# Reshaping a nanobody against ketosteroid isomerase

The target is bacterial ketosteroid isomerase: MDKHTAILKKAYYAMNVRDVDTALSMMHPEVCWSNGTEGGYVQGVTNVRDYWAKQWSIIDPDVEPLQFTNEGNGKITVDVRQVIRDMHENVVSDDTLKHVFLMKDGLIASMEVHKHGN

The starting nanobody, numbered sequentially along its chain: EVQLLESGGGEVQPGGSLRLSCAASGFTFSNYRMSWYRQAPGKQREWVSIISRGGGAKYAESVKGRFTISRDNAKNTLYLQMSSLRAEDTAVYYCARDGPLGRAGRLDGIDYWGQGTLVTVKP

Computed backbone of the complex, before any changes:
């Protein structure tokens, strides 16, 4: 298994179990993290922490990586299944989409969210 | 080591009430969705209820209005308050930790099970 793929698998697991410290430890301090629902980006691990805290106060997302594609030059595309629940266990969306990671020095430098068909 | 330990089962008359508890240890309890399941003799294990990380709940149709799931994250404890009990509620009741992508009622989404506690509704 490719080292960057192993790092990303650990990051997804950490995020899904809300182990924020472990998830952020896999990112560059100045990481650029896409806001997949509202557009734009969040920069820096402190701001990613705050973004996740706000997100998880209103929705309960879980993201399963399905397939990793190493595009070269540190770029990895991940096909994911994202299940978003409201705070009452109602599924409000269950979609597949792509996360595009740029890895640098064994850490996540950026993550972008793309919908399928792009 | 993840452990889920149920208690509070017993015999009860029809129309009676019981409160089940599940003591959780070995993981950060508040980060997981938690469920109750039950298994009557000779039947498949069936979902009873699920509670979100934030305390919101869903119920199987057969128990709506009679059972209440709750959690105390400070005590790492899951509860099931059962009322208006009927003979068909007789079963071993299991505490379960739902995996991140598990759906309510899907056995393959459960990553840890308790040992169960027997509830018997007698005439």
């Amino acid at each position: 298994m490719d080292k960057h793929t192993a790092i990303l698998k650990k990051a997804y697991y950490a995020m899904n179990v809300r182990d924020v410290d472990t998830a952020l430890s896999m990112m560059h301090p100045e990481v650029c993290w896409s806001n997949g629902t509202e557009g734009g980006y969040v920069q820096g691990v402190t701001n990613v922490r705050d973004y996740w805290a706000k997100q998880w106060s209103i929705i309960d997302p879980d993201v399963e990586p399905l397939q990793f594609t190493n595009e070269g030059n540190g770029k990895i595309t991940v096909d994911v299944r994202q299940v978003i629940r409201d705070m009452h266990e109602n599924v409000v969306s269950d979609d597949t989409l792509k996360h595009v990671f740029l890895m640098k020095d064994g850490l996540i430098a950026s993550m972008e969210v793309h919908k399928h068909g792009n | 080591e993840v452990q889920l330990l149920e208690s509070g089962g017993g015999e009860v008359q029809p129309g009676g009430s019981l409160r089940l508890s599940c003591a959780a240890s070995g993981f950060t309890f508040s980060n997981y969705r938690m469920s109750w399941y039950r298994q009557a003799p000779g039947k498949q294990r069936e979902w009873v209820s699920i509670i979100s990380r934030g305390g919101g709940a869903k119920y199987a149709e057969s128990v709506k209005g009679r059972f209440t799931i709750s959690r105390d994250n400070a005590k790492n404890t899951l509860y099931l308050q059962m009322s208006s009990l009927r003979a068909e509620d007789t079963a071993v009741y299991y505490c379960a930790r739902d995996g991140p992508l598990g759906r309510a009622g899907r056995l393959d989404g459960i990553d840890y099970w308790g040992q169960g506690t027997l509830v018997t509704v007698k005439p």

All structures and substitution effects here are inferred from a prediction model, not measured.

## N31Q and K58S

What happens when binder N31 in CDR1 lengthens to glutamine and K58 in CDR2 shrinks to serine? The variant ranks worse, so the starting sequence remains the working design. N31 normally hydrogen-bonds to the target's V17 backbone and rests against V17 and R18, while K58 touches target E89. The model cannot place the variant reliably, and neither substitution can be blamed alone.

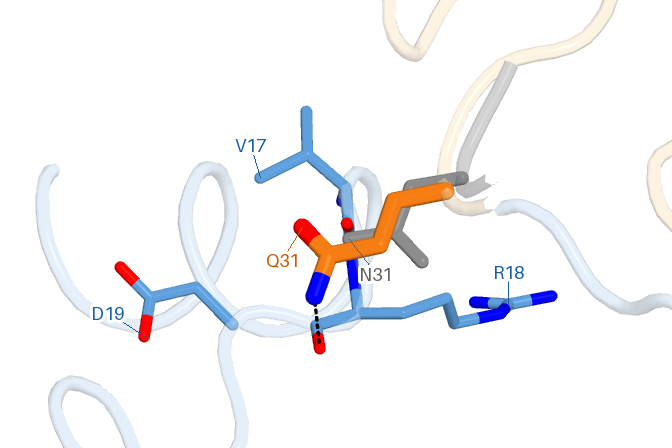
N31Q near target V17 and R18, with the old side chain gray, the new one orange and target residues blue. These views use one predicted model apiece and draw its polar contacts as dashes; a bond that most other predictions lack is treated as absent in the text.

## L101Y

How does tyrosine compare with leucine at CDR3 position 101? It ranks better, and L101Y is kept. Leucine lies against target D62, E64 and V83, whereas tyrosine covers E64 and P65. A flat ring may suit that surface, even though binder S52 loses its hydrogen bond to the target's M87 backbone.

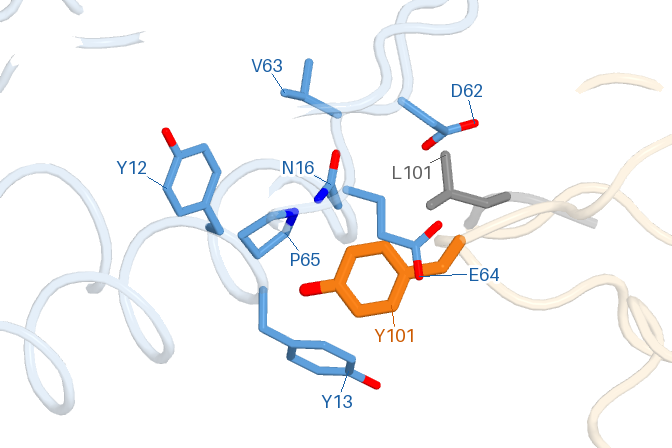
L101Y beside target D62, E64 and P65.

## Y32F and Y101P

What if binder Y32 becomes phenylalanine and Y101 proline? The calculation strongly disfavors the pair, which is dropped. Y32 had touched target V17, and Y101 target E64 and P65, but now no dependable complex emerges. Proline removes an aromatic ring and constrains the backbone, a plausible cost that this pair cannot isolate.

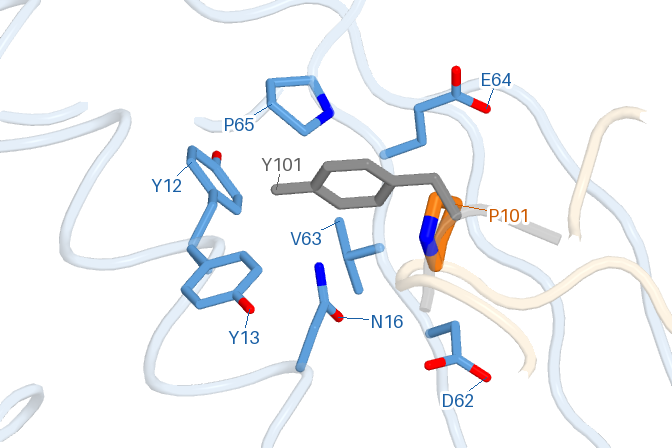
Y101P near target E64 and P65.

## S52R

Does arginine suit CDR2 position 52? By the model, this variant is more likely to bind, and it becomes the working design. Serine only grazes target M87 and E89. Arginine forms a salt bridge with E89 and lies against target R85 despite their shared charge.

The nanobody also shifts. Binder R33 loses its salt bridge to target E89, while new hydrogen bonds link binder G54 to E89, and binder Y101 and D111 to target Y13. The gain may reflect this whole rearrangement.

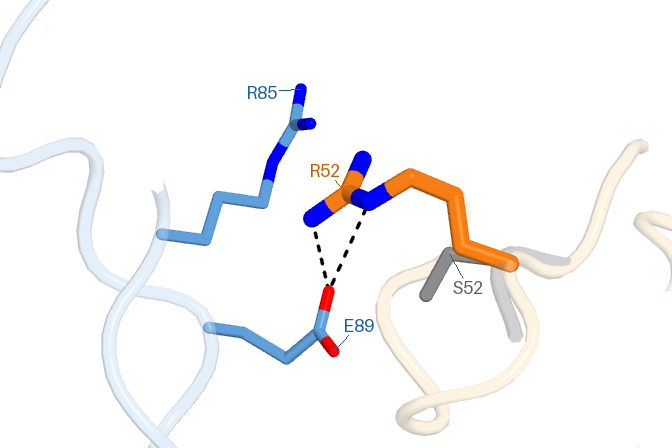
S52R beside target R85 and E89, with the old binder overlaid on the new pose.

## P100H

Can histidine stand in for P100 in CDR3? It ranks lower, so proline stays. Proline nestles against the target's helical Y13, N16 and V17, where histidine finds no lasting contact. Neighboring binder Y101 also loses hydrogen bonds to target Y13 and N16, suggesting that proline helps position the loop.

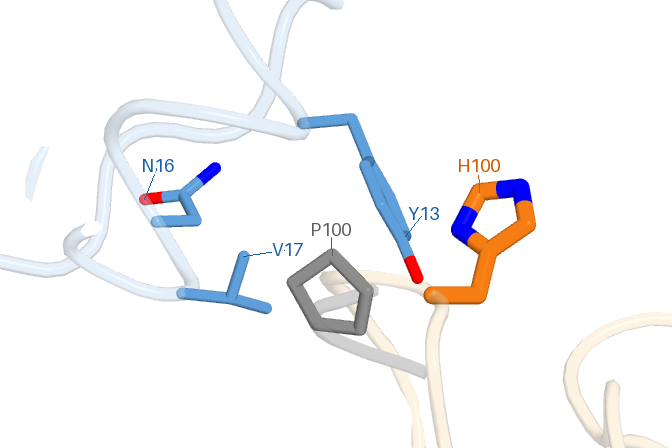
P100H near target Y13, N16 and V17.

## R52K

Is lysine interchangeable with arginine at binder position 52? It ranks far worse and is discarded. Lysine touches target E89 without the salt bridge, and loses the packing against target R85 while remaining near its positive charge. Arginine's reach and flat, hydrogen-bonding tip seem to matter beyond charge alone.

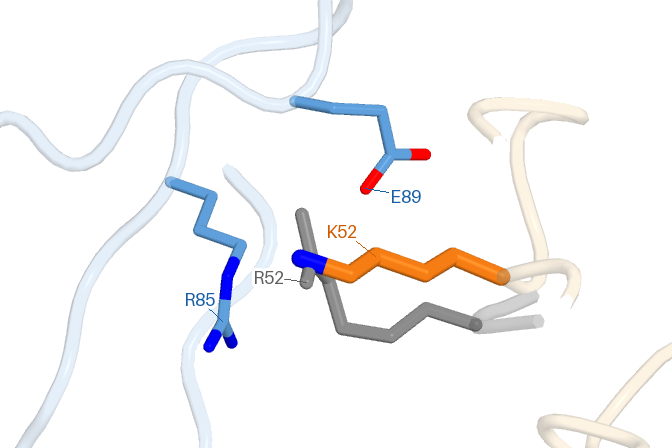
R52K beside target R85 and E89.

## R53Y and G54N

What do tyrosine at 53 and asparagine at 54 do to CDR2? Binding becomes far less likely by the model, and neither is kept. R53 had formed salt bridges with target D60 and D62 and hydrogen bonds to the backbones of target N16 and P61. G54's backbone had bonded to target E89. Losing arginine's charge could explain the drop, but the variant's placement is too uncertain to tell.

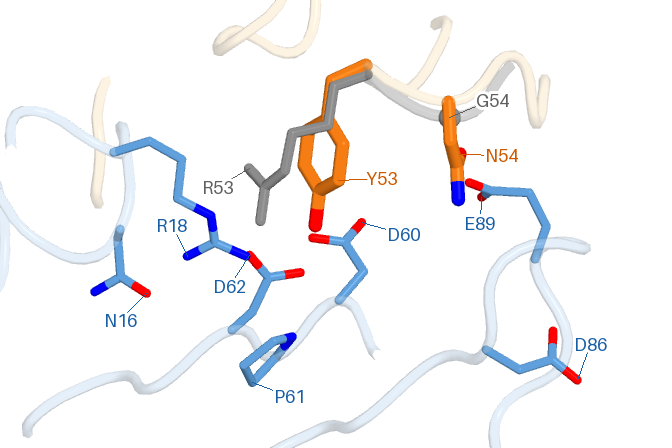
R53Y and G54N overlaid on the earlier pose, near target N16, D60, D62 and E89.

## Y101F and R103K

How does CDR3 fare with phenylalanine at 101 and lysine at 103? The pair ranks higher, and both carry forward. Phenylalanine gives up tyrosine's hydrogen bonds but contacts target Y12, Y13, N16, E64 and P65. R103 had paired with target E64 while sitting near positively charged target R81, whereas lysine has no stable partner. Binder Y32 and R97 also gain contacts with target Y13. Either substitution could be responsible.

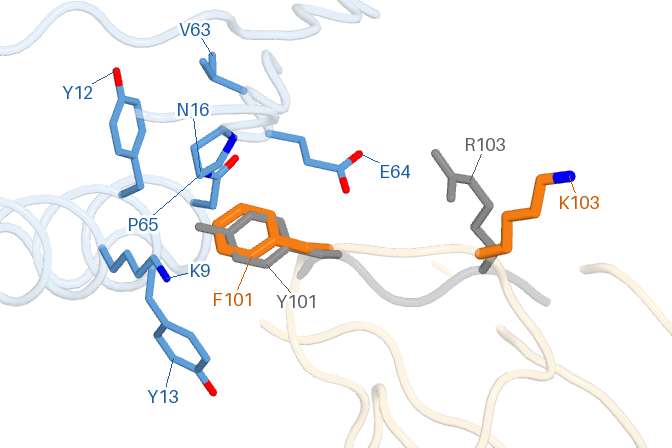
Y101F and R103K with target Y12, Y13, N16, E64 and P65.

## N31S and R97I

What about serine at binder position 31 with isoleucine at 97? This variant ranks far lower and is set aside. It replaces side chains that hydrogen-bond to the target helix, N31 to V17's backbone and R97 to Y13. Their loss may matter, though there is no trustworthy complex to inspect.

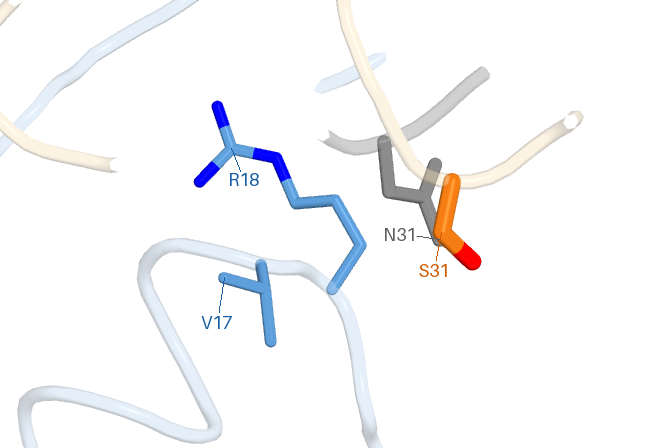
N31S beside target V17 and R18.

## G99A and F101Y

What if binder G99 becomes alanine while 101 returns to tyrosine? The calculation favors the pair, and both enter the working design. Glycine only brushes target Y13, and alanine makes no steady contact. Tyrosine retains target N16, E64 and P65 but leaves Y12 and Y13, and binder R97 loses its bond to Y13. These contacts do not explain the gain, although alanine might stiffen CDR3.

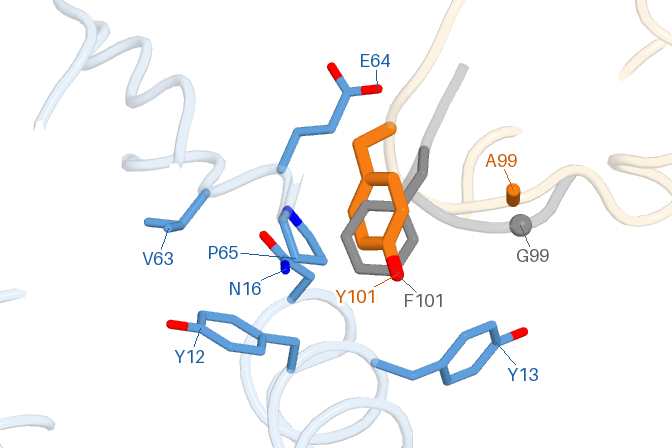
G99A and F101Y near target Y13, N16, E64 and P65.

## R52S and Y101F

How do serine at binder position 52 and phenylalanine at 101 work together? They rank far worse, so R52 and Y101 remain. By now R52 forms salt bridges with target D60, D62 and E89, while serine merely touches E89. The nanobody shifts, and binder P100 loses contact with target Y13. Phenylalanine preserves the ring's packing, making the missing arginine the likelier cause.

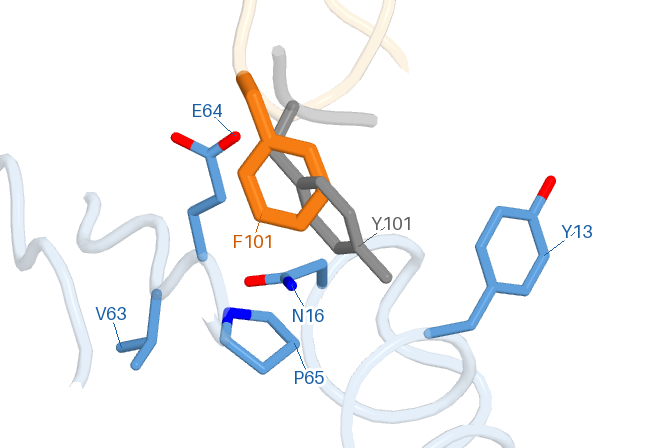
Y101F beside target N16, V63, E64 and P65.

## R53K

Can lysine take over from binder R53? The calculation strongly disfavors it, and arginine stays. No reliable pose emerges even though the charge is conserved. Arginine's branched tip can engage target D60 and D62 along with the N16 and P61 backbones, a network that lysine's single amino group probably cannot span.

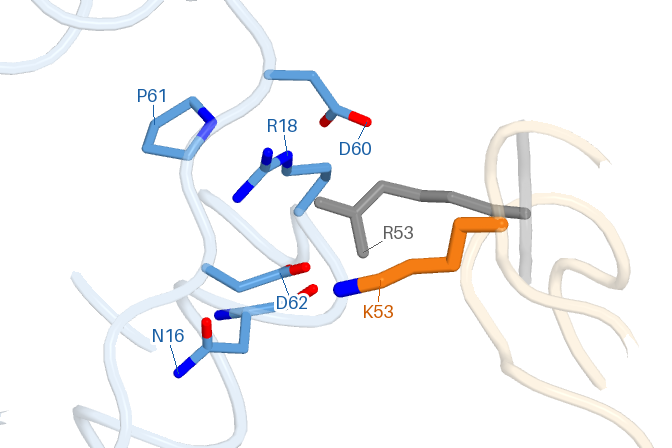
R53K overlaid on the earlier pose, near target N16, D60, P61 and D62.

## N31R and Y101F

What comes of arginine at binder position 31 alongside phenylalanine at 101? The variant is far less likely to bind, by the model, and is dropped. R31 gains a salt bridge to target D60, but lacks asparagine's bond to the V17 backbone and brings positive charge near target R18. Binder R52 loses its own bridge to D60, hinting at competition. Phenylalanine meanwhile trades target N16 for Y12 and Y13, so both substitutions may contribute.

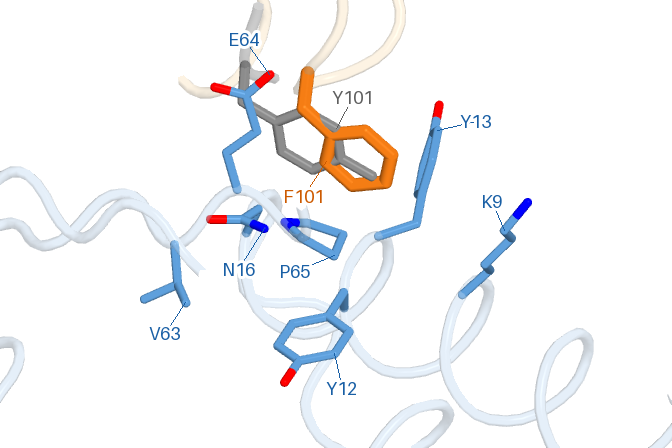
Y101F among target Y12, Y13, N16, E64 and P65.

## Y32I and D111M

Do isoleucine at binder position 32 and methionine at 111 suit the target? Together they rank far lower, and neither is retained. Y32's ring had rested on target Y13 and V17, with D111 hydrogen-bonding to Y13. The replacements offer neither ring nor carboxylate, which may be why the model finds no convincing arrangement.

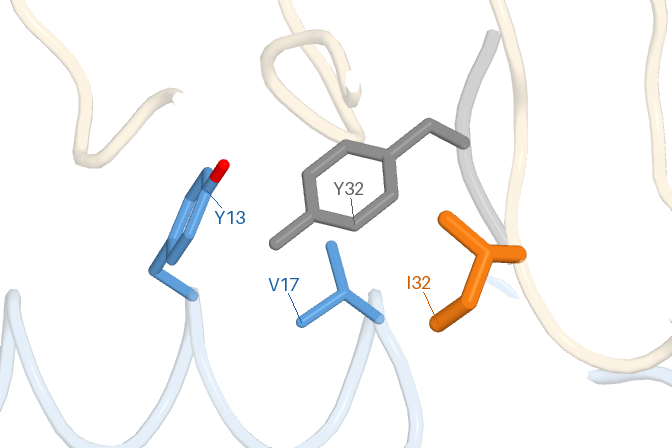
Y32I beside target Y13 and V17.

## R52Y

How does an aromatic ring fare at binder position 52? Tyrosine ranks far worse, leaving R52 in place. The salt bridges to target D60, D62 and E89 vanish, and no stable contact replaces them. Bulk alone appears insufficient for this acidic patch.

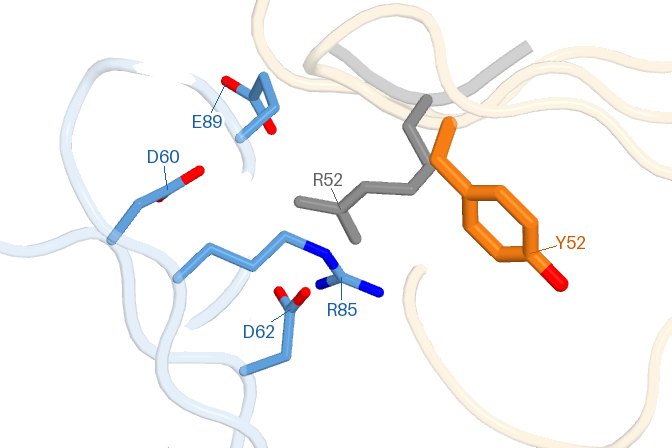
R52Y near target D60, D62, R85 and E89.

## R52E and G55N

What if binder R52 becomes glutamate and G55 asparagine? The pair is heavily disfavored and discarded. Glutamate holds none of arginine's contacts and is probably repelled by target D60, D62 and E89. Position 55 only skims E89 either way, so suspicion falls mainly on the charge reversal.

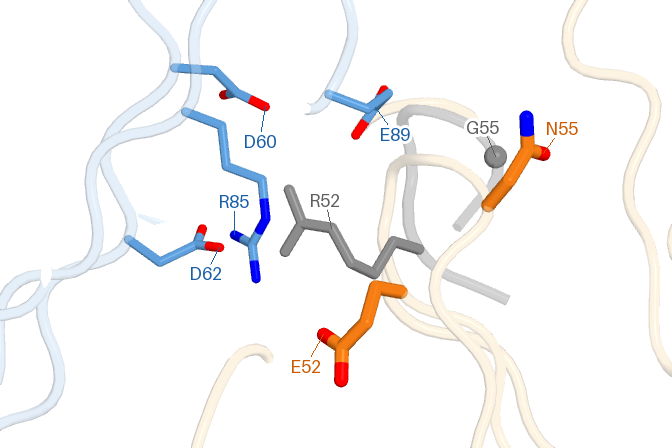
R52E and G55N with target D60, D62, R85 and E89.

## G54L

Is there room for leucine at binder position 54? The variant ranks about the same, and the working design keeps glycine. Glycine now hardly reaches target E89, whereas leucine contacts target D60, M87 and E89, and the backbones of binder 54 and 55 bond to E89. However, binder R52 loses its bridges to D60 and D62, and R53 its bond to target P61. Gains and losses seem to cancel.

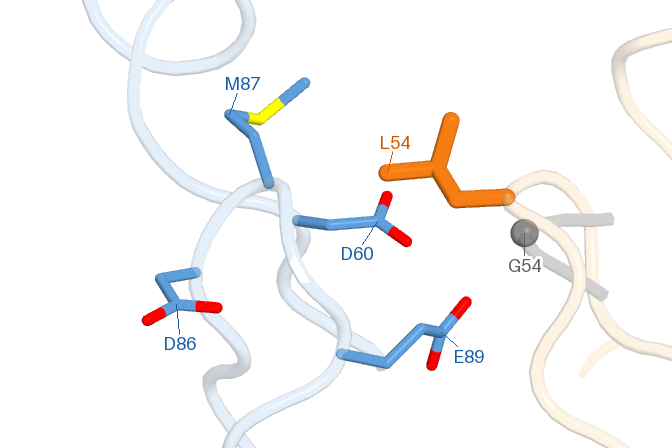
G54L beside target D60, M87 and E89.

## N31Q and Y32W

What happens when CDR1 takes glutamine at 31 and tryptophan at 32? The variant ranks far lower and is not kept. N31 and Y32 had fitted against target Y13, V17 and R18. Larger side chains may disrupt that fit, but the predicted placement is too uncertain to show how.

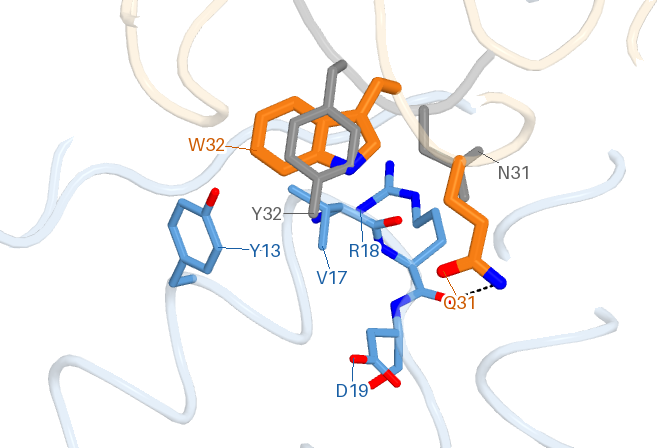
N31Q and Y32W near target Y13, V17 and R18.

## S52R, G99A, L101Y and R103K together

The best design overall carries these four substitutions and ranks far better than the start, with a confidently predicted interface.

Its sequence: EVQLLESGGGEVQPGGSLRLSCAASGFTFSNYRMSWYRQAPGKQREWVSIIRRGGGAKYAESVKGRFTISRDNAKNTLYLQMSSLRAEDTAVYYCARDAPYGKAGRLDGIDYWGQGTLVTVKP

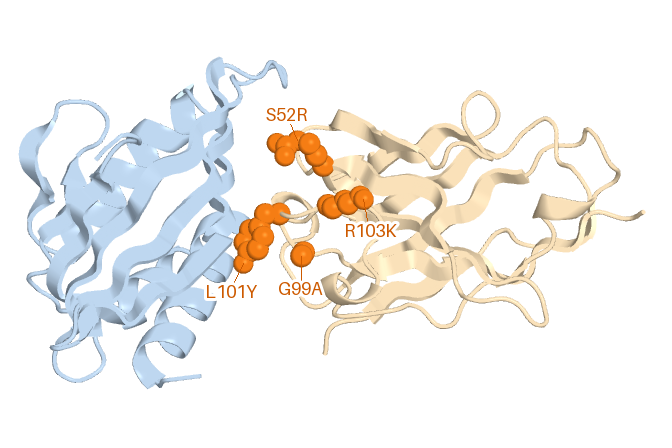
The final complex, with the target pale blue, the binder pale orange and side chains that differ from the start as orange spheres.

## What this target wants from a binder

The predictions favor arginines at binder positions 52 and 53, facing target D60 and D62, with R52 also reaching E89. Lysine is a poor substitute at either position.

Along the target's Y13 to R18 stretch, they favor the binder's hydrogen-bonding N31 and D111, aromatic Y32 and compact P100, though only P100 is tested alone. Binder position 101 prefers an aromatic ring to leucine against target E64 and P65, with tyrosine versus phenylalanine unresolved. Binder A99 and K103 arrive in favored pairs but make no steady target contact.

The calculations argue against replacing either CDR2 arginine or P100, and against every tested pair that alters N31 or Y32. Extra contacts, such as leucine's at binder position 54, bring no predicted gain when existing salt bridges are lost in exchange.